A site built from helix, strands and loops poses a mixed chemical problem: a binder must cover nonpolar side chains while accommodating the charges and backbone groups beside them. Here the site belonged to the UPF0235 protein SAMN06264365_102498 from Actinomycetota, and the binder was a 122-residue nanobody.

Target sequence: MARREVPSGVSVPVRVRPGAGRTRVGGRYAGPRGPALIVAVGAPAVDGKATEAVRRALADALGVRPAEVALRIGATSRDKVFTVDAPAADLEPILARLLGA

Starting nanobody: QVQLQESGGGLVQPGGSLRLSCAASGFTLSTYLTYWVRQAPGEGREWVSVIGPKGGTTYYADSVKGRFTIARDNVKNTLYLLMDSLKSDDTAVYYCAALQLGPNSPGFILHWGQGTQVTVSS

Co-folded model of the target and the binder:
Amino acid sequence: MARREVPSGVSVPVRVRPGAGRTRVGGRYAGPRGPALIVAVGAPAVDGKATEAVRRALADALGVRPAEVALRIGATSRDKVFTVDAPAADLEPILARLLGA
Amino acid sequence: QVQLQESGGGLVQPGGSLRLSCAASGFTLSTYLTYWVRQAPGEGREWVSVIGPKGGTTYYADSVKGRFTIARDNVKNTLYLLMDSLKSDDTAVYYCAALQLGPNSPGFILHWGQGTQVTVSS
């Protein structure tokens, strides 16, 4: 089969900052599940709008398609976990740079 | 008791060289992606160089490419940054870090050092 189902996705804990002046991905936050990547988005924290904005910002920052990023935990929380459908080896250097910002 | 401890910083003249060391205790560096980040006074943090697990691929920021070399000694469990042709713009606190990702929760394992000061005199 030329196409594969998603291998085990990489879990990316995120701390959301809704209502920001501009979208930014970077910095680390000491969250309830350990270190989390800070994602600031302009969307308000209503009706899942912030979640969708964060999903797209995270995909863009990681260099993957939005379809490869899915919310796993935290639909109604600023402390979210996304699953990213990409090899850990591809994501690690990018995450290191973003967490180091 | 997990720890990263940087050393080897100091005052150096422009054009000079330094070797930074980062000794790990309580865990094995070679299973982590390991890297250096620096922070100059009044600036945000800037990643400097990354080396993958088990002596894998190395990456360098454009600002240091050709002048800095990242290396890891797995026997000594120590990460190094060899810095040549130092410039005043390289003045910063240098931190080492180690990152490991899991395929599922709980997400990141991230260890971070306390930093070592590098000052290039001007």
């Amino acid at each position: 089969m030329a196409r594969r189902e998603v291998p085990s996705g990489v879990s990316v804990p995120v701390r959301v900052r809704p209502g920001a002046g501009r979208t930014r991905v970077g910095g680390r936050y000491a969250g309830p599940r350990g270190p989390a990547l800070i994602v600031a988005v302009g969307a308000p924290a209503v009706d899942g709008k912030a979640t969708e904005a964060v999903r797209r910002a995270l995909a863009d920052a990681l260099g993957v398609r939005p379809a490869e990023v899915a919310l796993r935990i935290g639909a109604t929380s600023r402390d979210k976990v996304f699953t990213v459908d990409a090899p850990a080896a591809d994501l690690e250097p990018i995450l290191a740079r973003l967490l180091g910002a | 008791q997990v720890q990263l401890q940087e050393s080897g910083g100091g005052l150096v003249q422009p054009g000079g060289s330094l070797r930074l060391s980062c000794a790990a205790s309580g865990f094995t560096l070679s299973t982590y992606l390991t890297y250096w980040v620096r922070q100059a006074p009044g600036e945000g943090r800037e990643w400097v160089s990354v080396i993958g697990p088990k002596g894998g691929t190395t990456y360098y920021a454009d600002s240091v490419k050709g002048r800095f070399t990242i290396a890891r000694d797995n026997v000594k469990n120590t990460l190094y940054l060899l810095m040549d042709s130092l410039k005043s713009d390289d003045t910063a606190v240098y931190y080492c870090a180690a990152l490991q990702l899991g395929p599922n929760s709980p997400g990141f394992i991230l260890h971070w050092g306390q930093g070592t000061q590098v000052t290039v005199s001007s």

Numbering runs sequentially along each chain and follows no antibody scheme. The starting nanobody met the target through its three binding loops, CDR1 to CDR3, and part of its framework. Each mutant was compared with the parent sequence, meaning the best design at that point. All structures and binding effects came from computation rather than experiment.

## Leu101 to Lys

The Leu101 to Lys mutant was expected to bind far more weakly than the parent sequence. In CDR3, Leu101 had rested against target Val10, Ala88, Glu92 and Leu95, whereas the mutant could not be placed reliably. Burying a charge in these largely nonpolar surroundings probably cost more than Glu92 could repay.

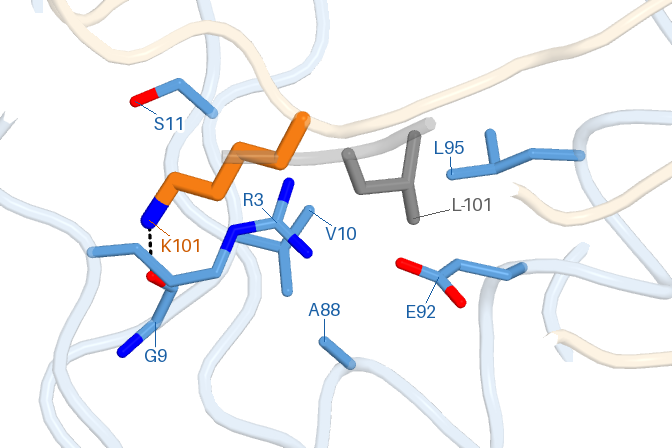
Binder Leu101 (gray) to Lys (orange), with target residues including Val10, Glu92 and Leu95 in blue. The close-ups each come from a single predicted structure, whose polar contacts are dashed; the discussion ignores those that don't recur across predictions.

## Phe108 to Trp

The Phe108 to Trp mutant was predicted to engage the target about as strongly as the parent sequence. Both CDR3 rings covered target Val12, Pro13, Pro35, Ala36, Leu95 and Leu99. Tryptophan added a hydrogen bond to the Pro35 backbone without evident benefit, and phenylalanine was retained.

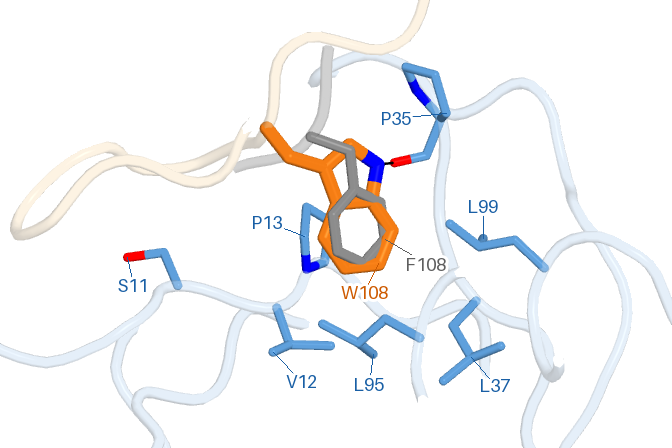
Phe108 to Trp, with target Val12, Pro13, Pro35 and Leu95.

## Pro103 to Arg

Introduced into CDR3, Pro103 to Arg improved the predicted affinity. Proline had only grazed target Ser8, Gly9 and Val10, arginine found no lasting partner, and binder Phe108 lost contact with target Ala36. The contacts did not explain the gain, although removing proline may have relaxed the loop. This mutant became the parent sequence.

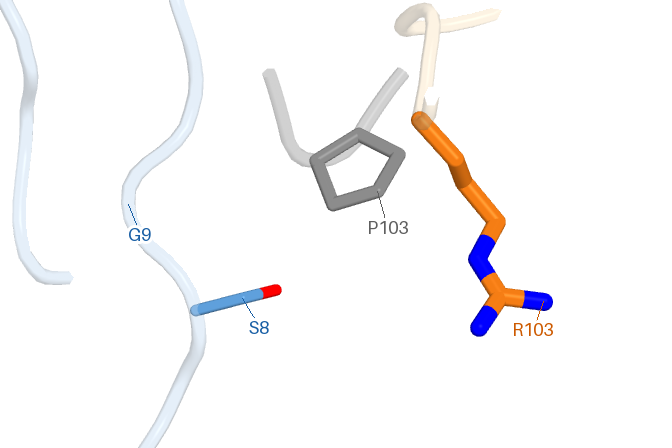
Pro103 to Arg, with target Ser8 and Gly9.

## Gly107 to Val

Gly107 to Val weakened computed binding. This CDR3 glycine had brushed target Ser11 and Pro13, while valine leaned on target Arg33. A branched residue restricts the backbone, which may have outweighed the new contact in the loop as it then stood. Glycine was kept.

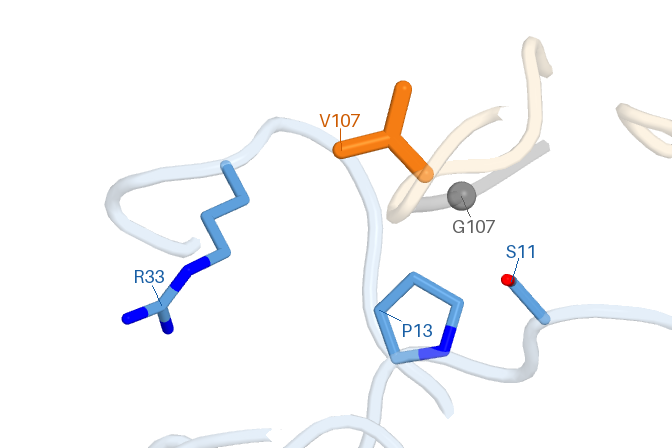
Gly107 to Val, with target Ser11, Pro13 and Arg33.

## Leu33 to Val and Leu101 to Glu

When Leu33 to Val and Leu101 to Glu were made together, predicted binding fell sharply. Leu33, in CDR1, had lain against target Glu92 and Pro93, and Leu101 had also touched Glu92. No dependable complex emerged, and the pair was rejected. Repulsion between Glu101 and target Glu92 was plausible, but neither substitution was tested alone.

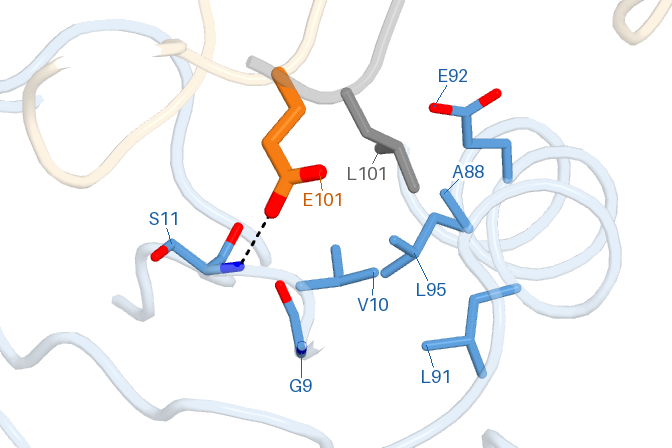
Leu101 to Glu, with target Val10, Ala88, Glu92 and Leu95.

## Leu101 to Arg

For Leu101 to Arg, the computed verdict was severe impairment. Where leucine had fitted between target Val10 and the helix, arginine left the binding arrangement uncertain. Together with the lysine mutant, this suggested that the position was unsuited to a long, charged side chain, even one opposite in charge to target Glu92. The parent sequence stood.

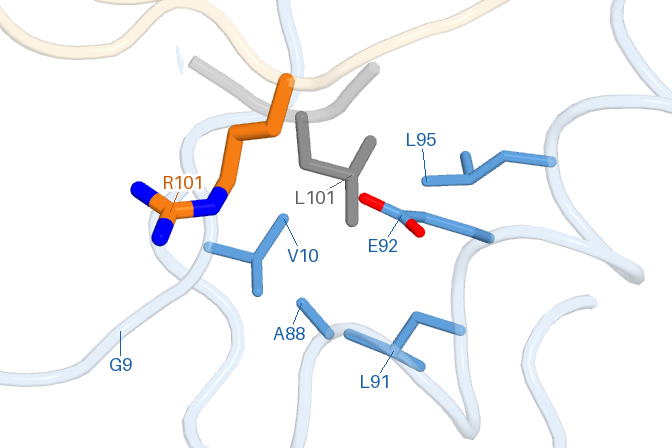
Leu101 to Arg, with target Val10, Leu91, Glu92 and Leu95.

## Leu101 to Ile and Pro106 to Leu

The mutant combining Leu101 to Ile and Pro106 to Leu was expected to bind more weakly. Ile101 still reached target Val10 and Glu92 but lost Ala88 and Leu95. Further along CDR3, residue 106 exchanged target Val81 for Arg72 and Ile73. Either poorer packing or the loss of proline's rigidity could have been responsible, and neither substitution was kept.

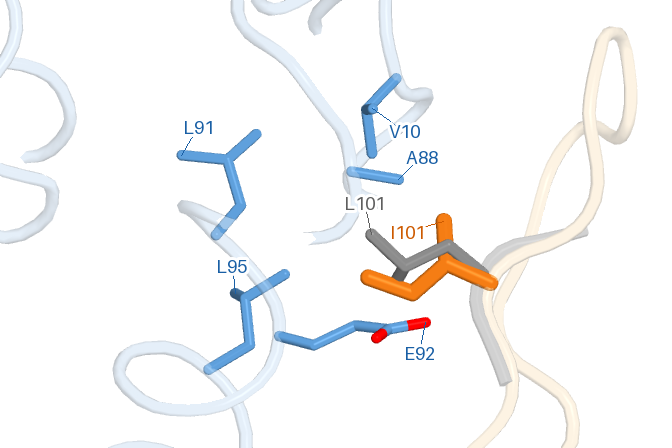
Leu101 to Ile, with target Val10, Ala88, Glu92 and Leu95.

## Leu99 to Ile

The binder's Leu99 to Ile mutant was predicted to engage the target far less strongly. This CDR3 leucine had nestled against Leu95, Ala96 and Leu99 of the target helix, and its isomer gave no trustworthy placement. Because the two are similarly hydrophobic, the likely cause was shape, isoleucine branching closer to the backbone. Leucine remained.

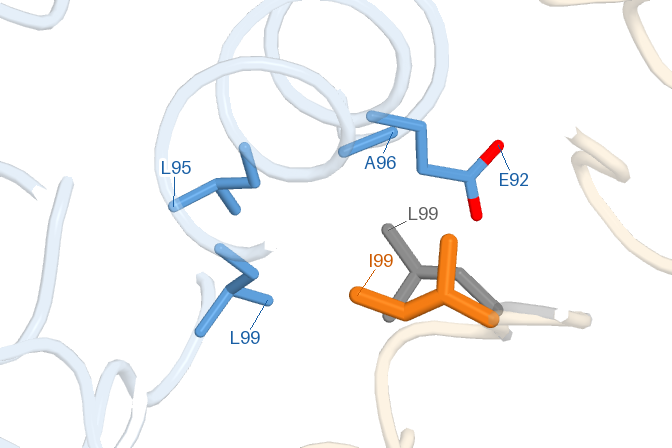
Binder Leu99 to Ile, with target Glu92, Leu95, Ala96 and Leu99.

## Leu33 to Ala and Thr34 to Gly

Introduced into CDR1, Leu33 to Ala and Thr34 to Gly compromised the modelled affinity. Ala33 kept target Glu92 but lost Pro93, while residue 34 had no stable target contact in either form. Binder Val50, Phe108 and Leu110 gained contacts with target Pro93, Ala36 and Arg28, respectively. Glycine may have loosened the loop's support, though its effect was not isolated. The pair was set aside.

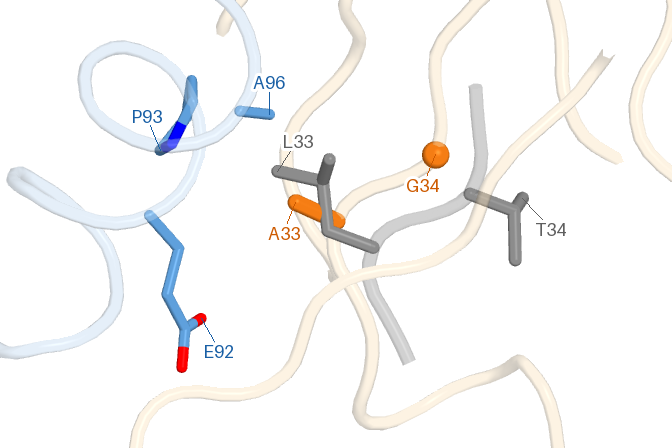
Leu33 to Ala and Thr34 to Gly, with target Glu92, Pro93 and Ala96.

## Pro106 to Leu and Leu110 to His

Pro106 to Leu with Leu110 to His greatly weakened predicted binding. Leu106 retained target Val81 and added Arg33 and Ile73. His110, however, merely skimmed target Arg28 and Pro35, where leucine had sat against Pro35. Trading that nonpolar CDR3 contact for a polar ring may have hurt, as may the loss of proline. Both substitutions were discarded.

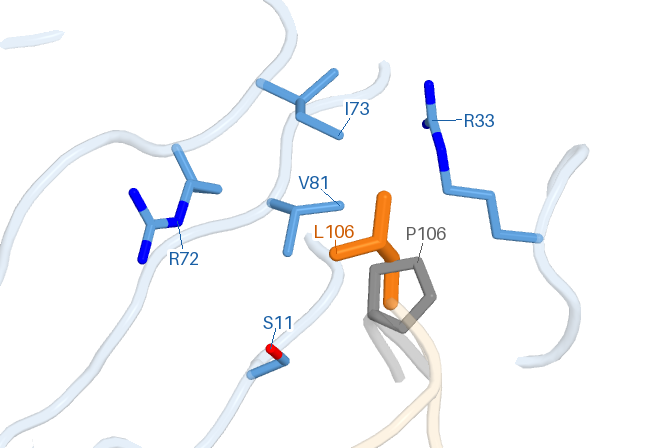
Pro106 to Leu, with target Arg33, Ile73 and Val81.

## Leu33 to Arg and Leu110 to Phe

When Leu33 to Arg and Leu110 to Phe were made, computed binding dropped steeply. Leu33 had contacted target Glu92 and Pro93, and Leu110 target Pro35, but the mutant had no well-defined position on the target. Both replacements were larger, so crowding at either site was possible. The parent sequence was unchanged.

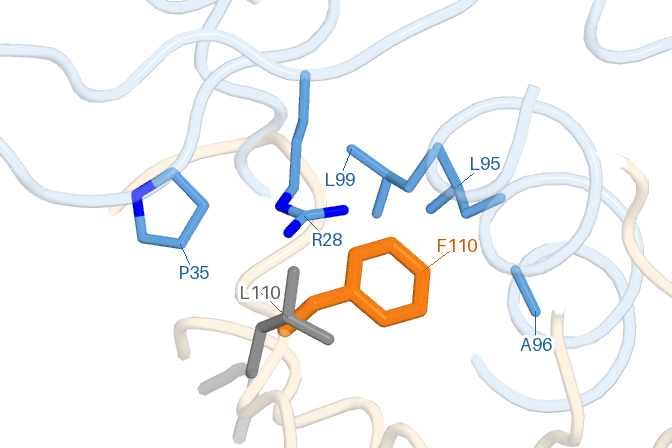
Leu110 to Phe, superimposed on the parent's pose, with target Arg28, Pro35 and Leu99.

## Pro53 to Ser and Leu101 to Ile

For Pro53 to Ser with Leu101 to Ile, the prediction was impaired binding. In CDR2, serine turned a marginal contact with target Glu92 into a hydrogen bond. Ile101 kept target Val10, Glu92 and Leu95 but again lost Ala88. The recurrence suggested that isoleucine fitted less well, although serine could also have contributed. Neither was carried forward.

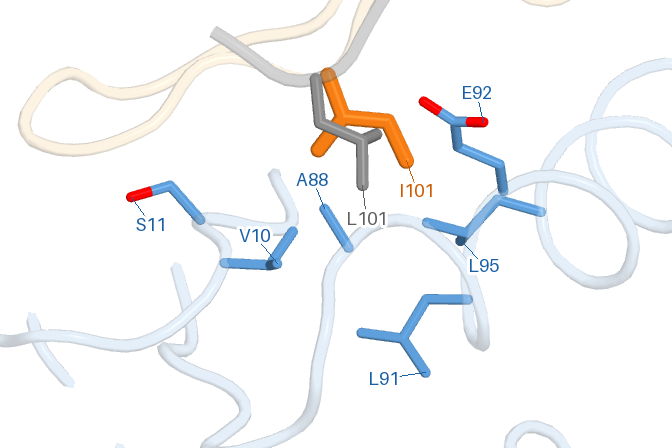
Leu101 to Ile, with target Val10, Ala88, Glu92 and Leu95.

## Leu101 to Thr and Gly102 to Ser

The mutant carrying Leu101 to Thr and Gly102 to Ser was expected to bind more tightly. Thr101 gave up target Ala88 and Leu95, kept Val10 and Glu92, and hydrogen-bonded to Glu92 through both side chain and backbone. Whereas Gly102 had lacked a steady partner, Ser102 bonded to target Ser11, including backbone to backbone. Binder Arg103 now lay along target Gly9 and Val10 and bonded to the Ser8 backbone.

Hydrogen bonding along the loop apparently more than repaid the lost packing, though the credit could not be divided between the substitutions. Both entered the parent sequence.

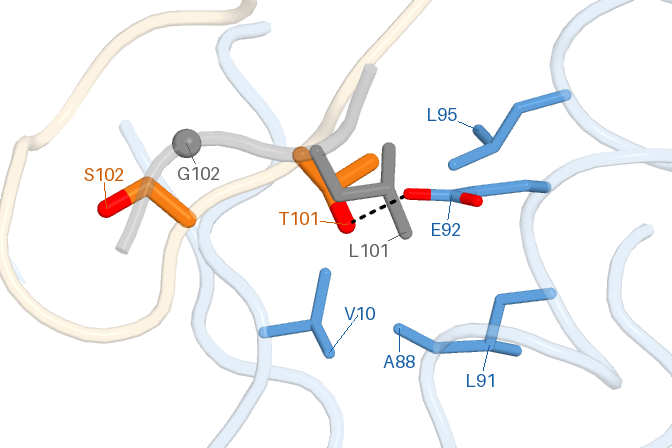
Leu101 to Thr and Gly102 to Ser, with target Val10, Glu92 and Leu95.

## Thr101 to Ile and Arg103 to Pro

The mutant with Thr101 to Ile and Arg103 to Pro was computed to engage the target far less strongly. Ile101 reached target Ala88 and Leu95 but lacked threonine's hydroxyl for bonding to Glu92. Pro103 lost arginine's contacts with target Gly9 and Val10 and its bonds to the Ser8 and Ala86 backbones. Binder Ser102 and Ser105 also released target Ser11, although Phe108 gained target Pro35. Extra packing seemed a poor exchange for this network, and the mutant was dropped.

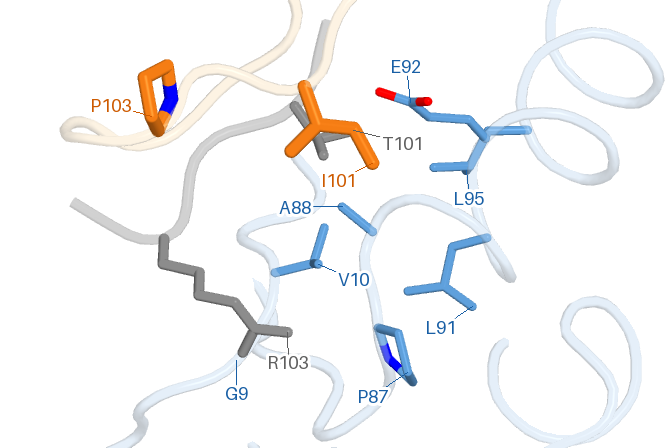
Thr101 to Ile and Arg103 to Pro, with target Gly9, Val10, Ala88 and Glu92.

## Leu33 to Ala and Asn104 to Gly

Introduced together, Leu33 to Ala and Asn104 to Gly improved the predicted affinity. Ala33 kept target Glu92 and lost Pro93, while Gly104 lightly touched target Arg72, where asparagine had held no contact. Binder Pro53 and Leu99 gained target Ala89 and Glu92, respectively, perhaps reflecting a closer approach to the helix. Since Ala33 had earlier appeared in a poorer mutant, the accompanying substitution or the background probably mattered. Both changes were adopted.

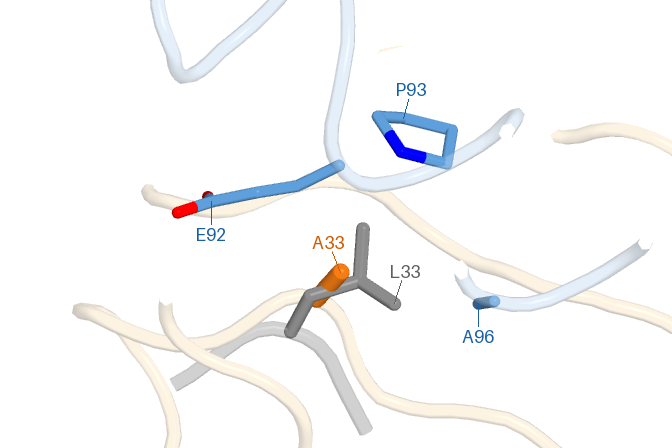
Leu33 to Ala, with target Glu92, Pro93 and Ala96.

## Thr101 to Leu and Arg103 to Pro

Thr101 to Leu with Arg103 to Pro weakened modelled binding. Leucine recovered target Ala88 and Leu95 but forfeited the side-chain bond to Glu92. Arginine's contacts disappeared, as did the backbone pairing of binder Ser102 with target Ser11. The polar network again appeared to be worth more than added nonpolar surface, and the parent sequence was retained.

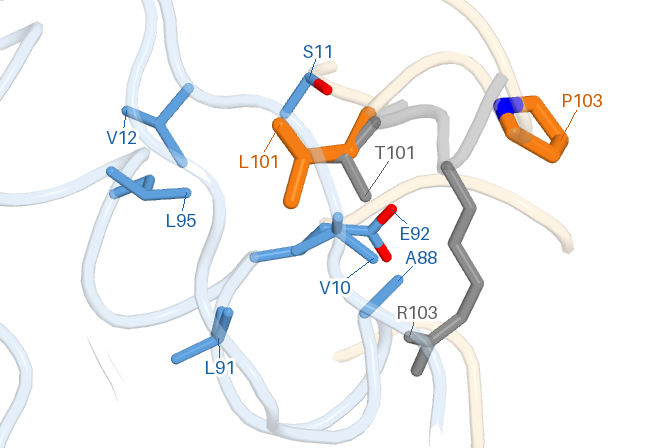
Thr101 to Leu and Arg103 to Pro, with target Val10, Ser11, Glu92 and Leu95.

## Gly107 to Val in the later background

When Gly107 to Val was made in this parent sequence, predicted binding went up. Glycine had scarcely reached target Pro13 and Arg33, whereas valine settled against Arg33, and binder Pro106 gained target Ile73. Valine had met Arg33 in the earlier, unfavorable mutant too, so that contact alone could not explain the reversal. The intervening substitutions, perhaps including the flexible Gly104, may have let the loop accommodate it. Val107 was kept.

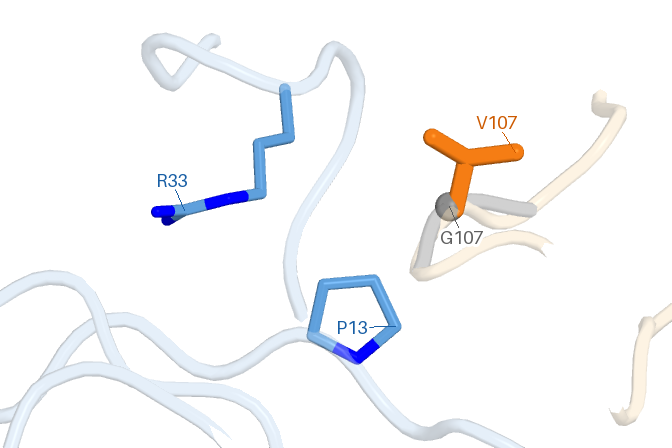
Gly107 to Val, with target Pro13 and Arg33.

## The resulting design

The best design carried Leu33 to Ala, Leu101 to Thr, Gly102 to Ser, Pro103 to Arg, Asn104 to Gly and Gly107 to Val. It was predicted to bind far better than the starting nanobody, with a confidently modelled interface.

Final sequence: QVQLQESGGGLVQPGGSLRLSCAASGFTLSTYATYWVRQAPGEGREWVSVIGPKGGTTYYADSVKGRFTIARDNVKNTLYLLMDSLKSDDTAVYYCAALQTSRGSPVFILHWGQGTQVTVSS

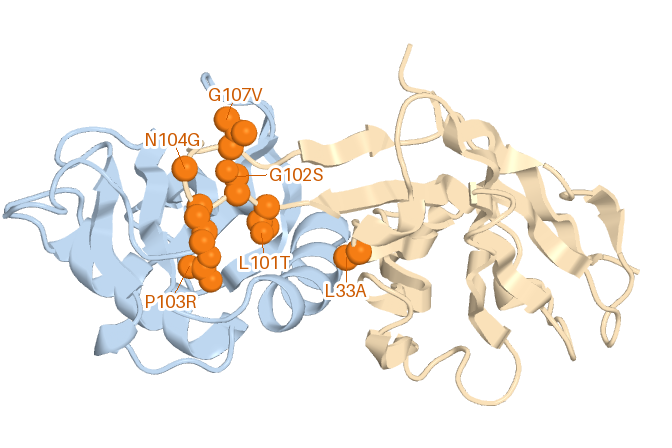
The whole final complex, with the target pale blue, the binder pale orange and side chains that differ from the start as orange spheres.

The predictions favored a binder with nonpolar CDR3 anchors: leucine at 99 against the target helix, an aromatic ring at 108 spanning strand and helix, and probably leucine at 110 and proline at 106. Beside these they favored a hydrogen-bonding segment, Thr101, Ser102 and Arg103, facing target Glu92, Ser11 and the backbones of Ser8 and Ala86. Small residues at binder positions 33 and 104 were favored as a pair, and valine at 107 only in the remodelled loop.

The changes to avoid, by the same predictions, were a charged side chain at binder position 101, isoleucine at 99, proline at 103, and combinations that traded the loop's hydrogen bonds for more hydrophobic contact.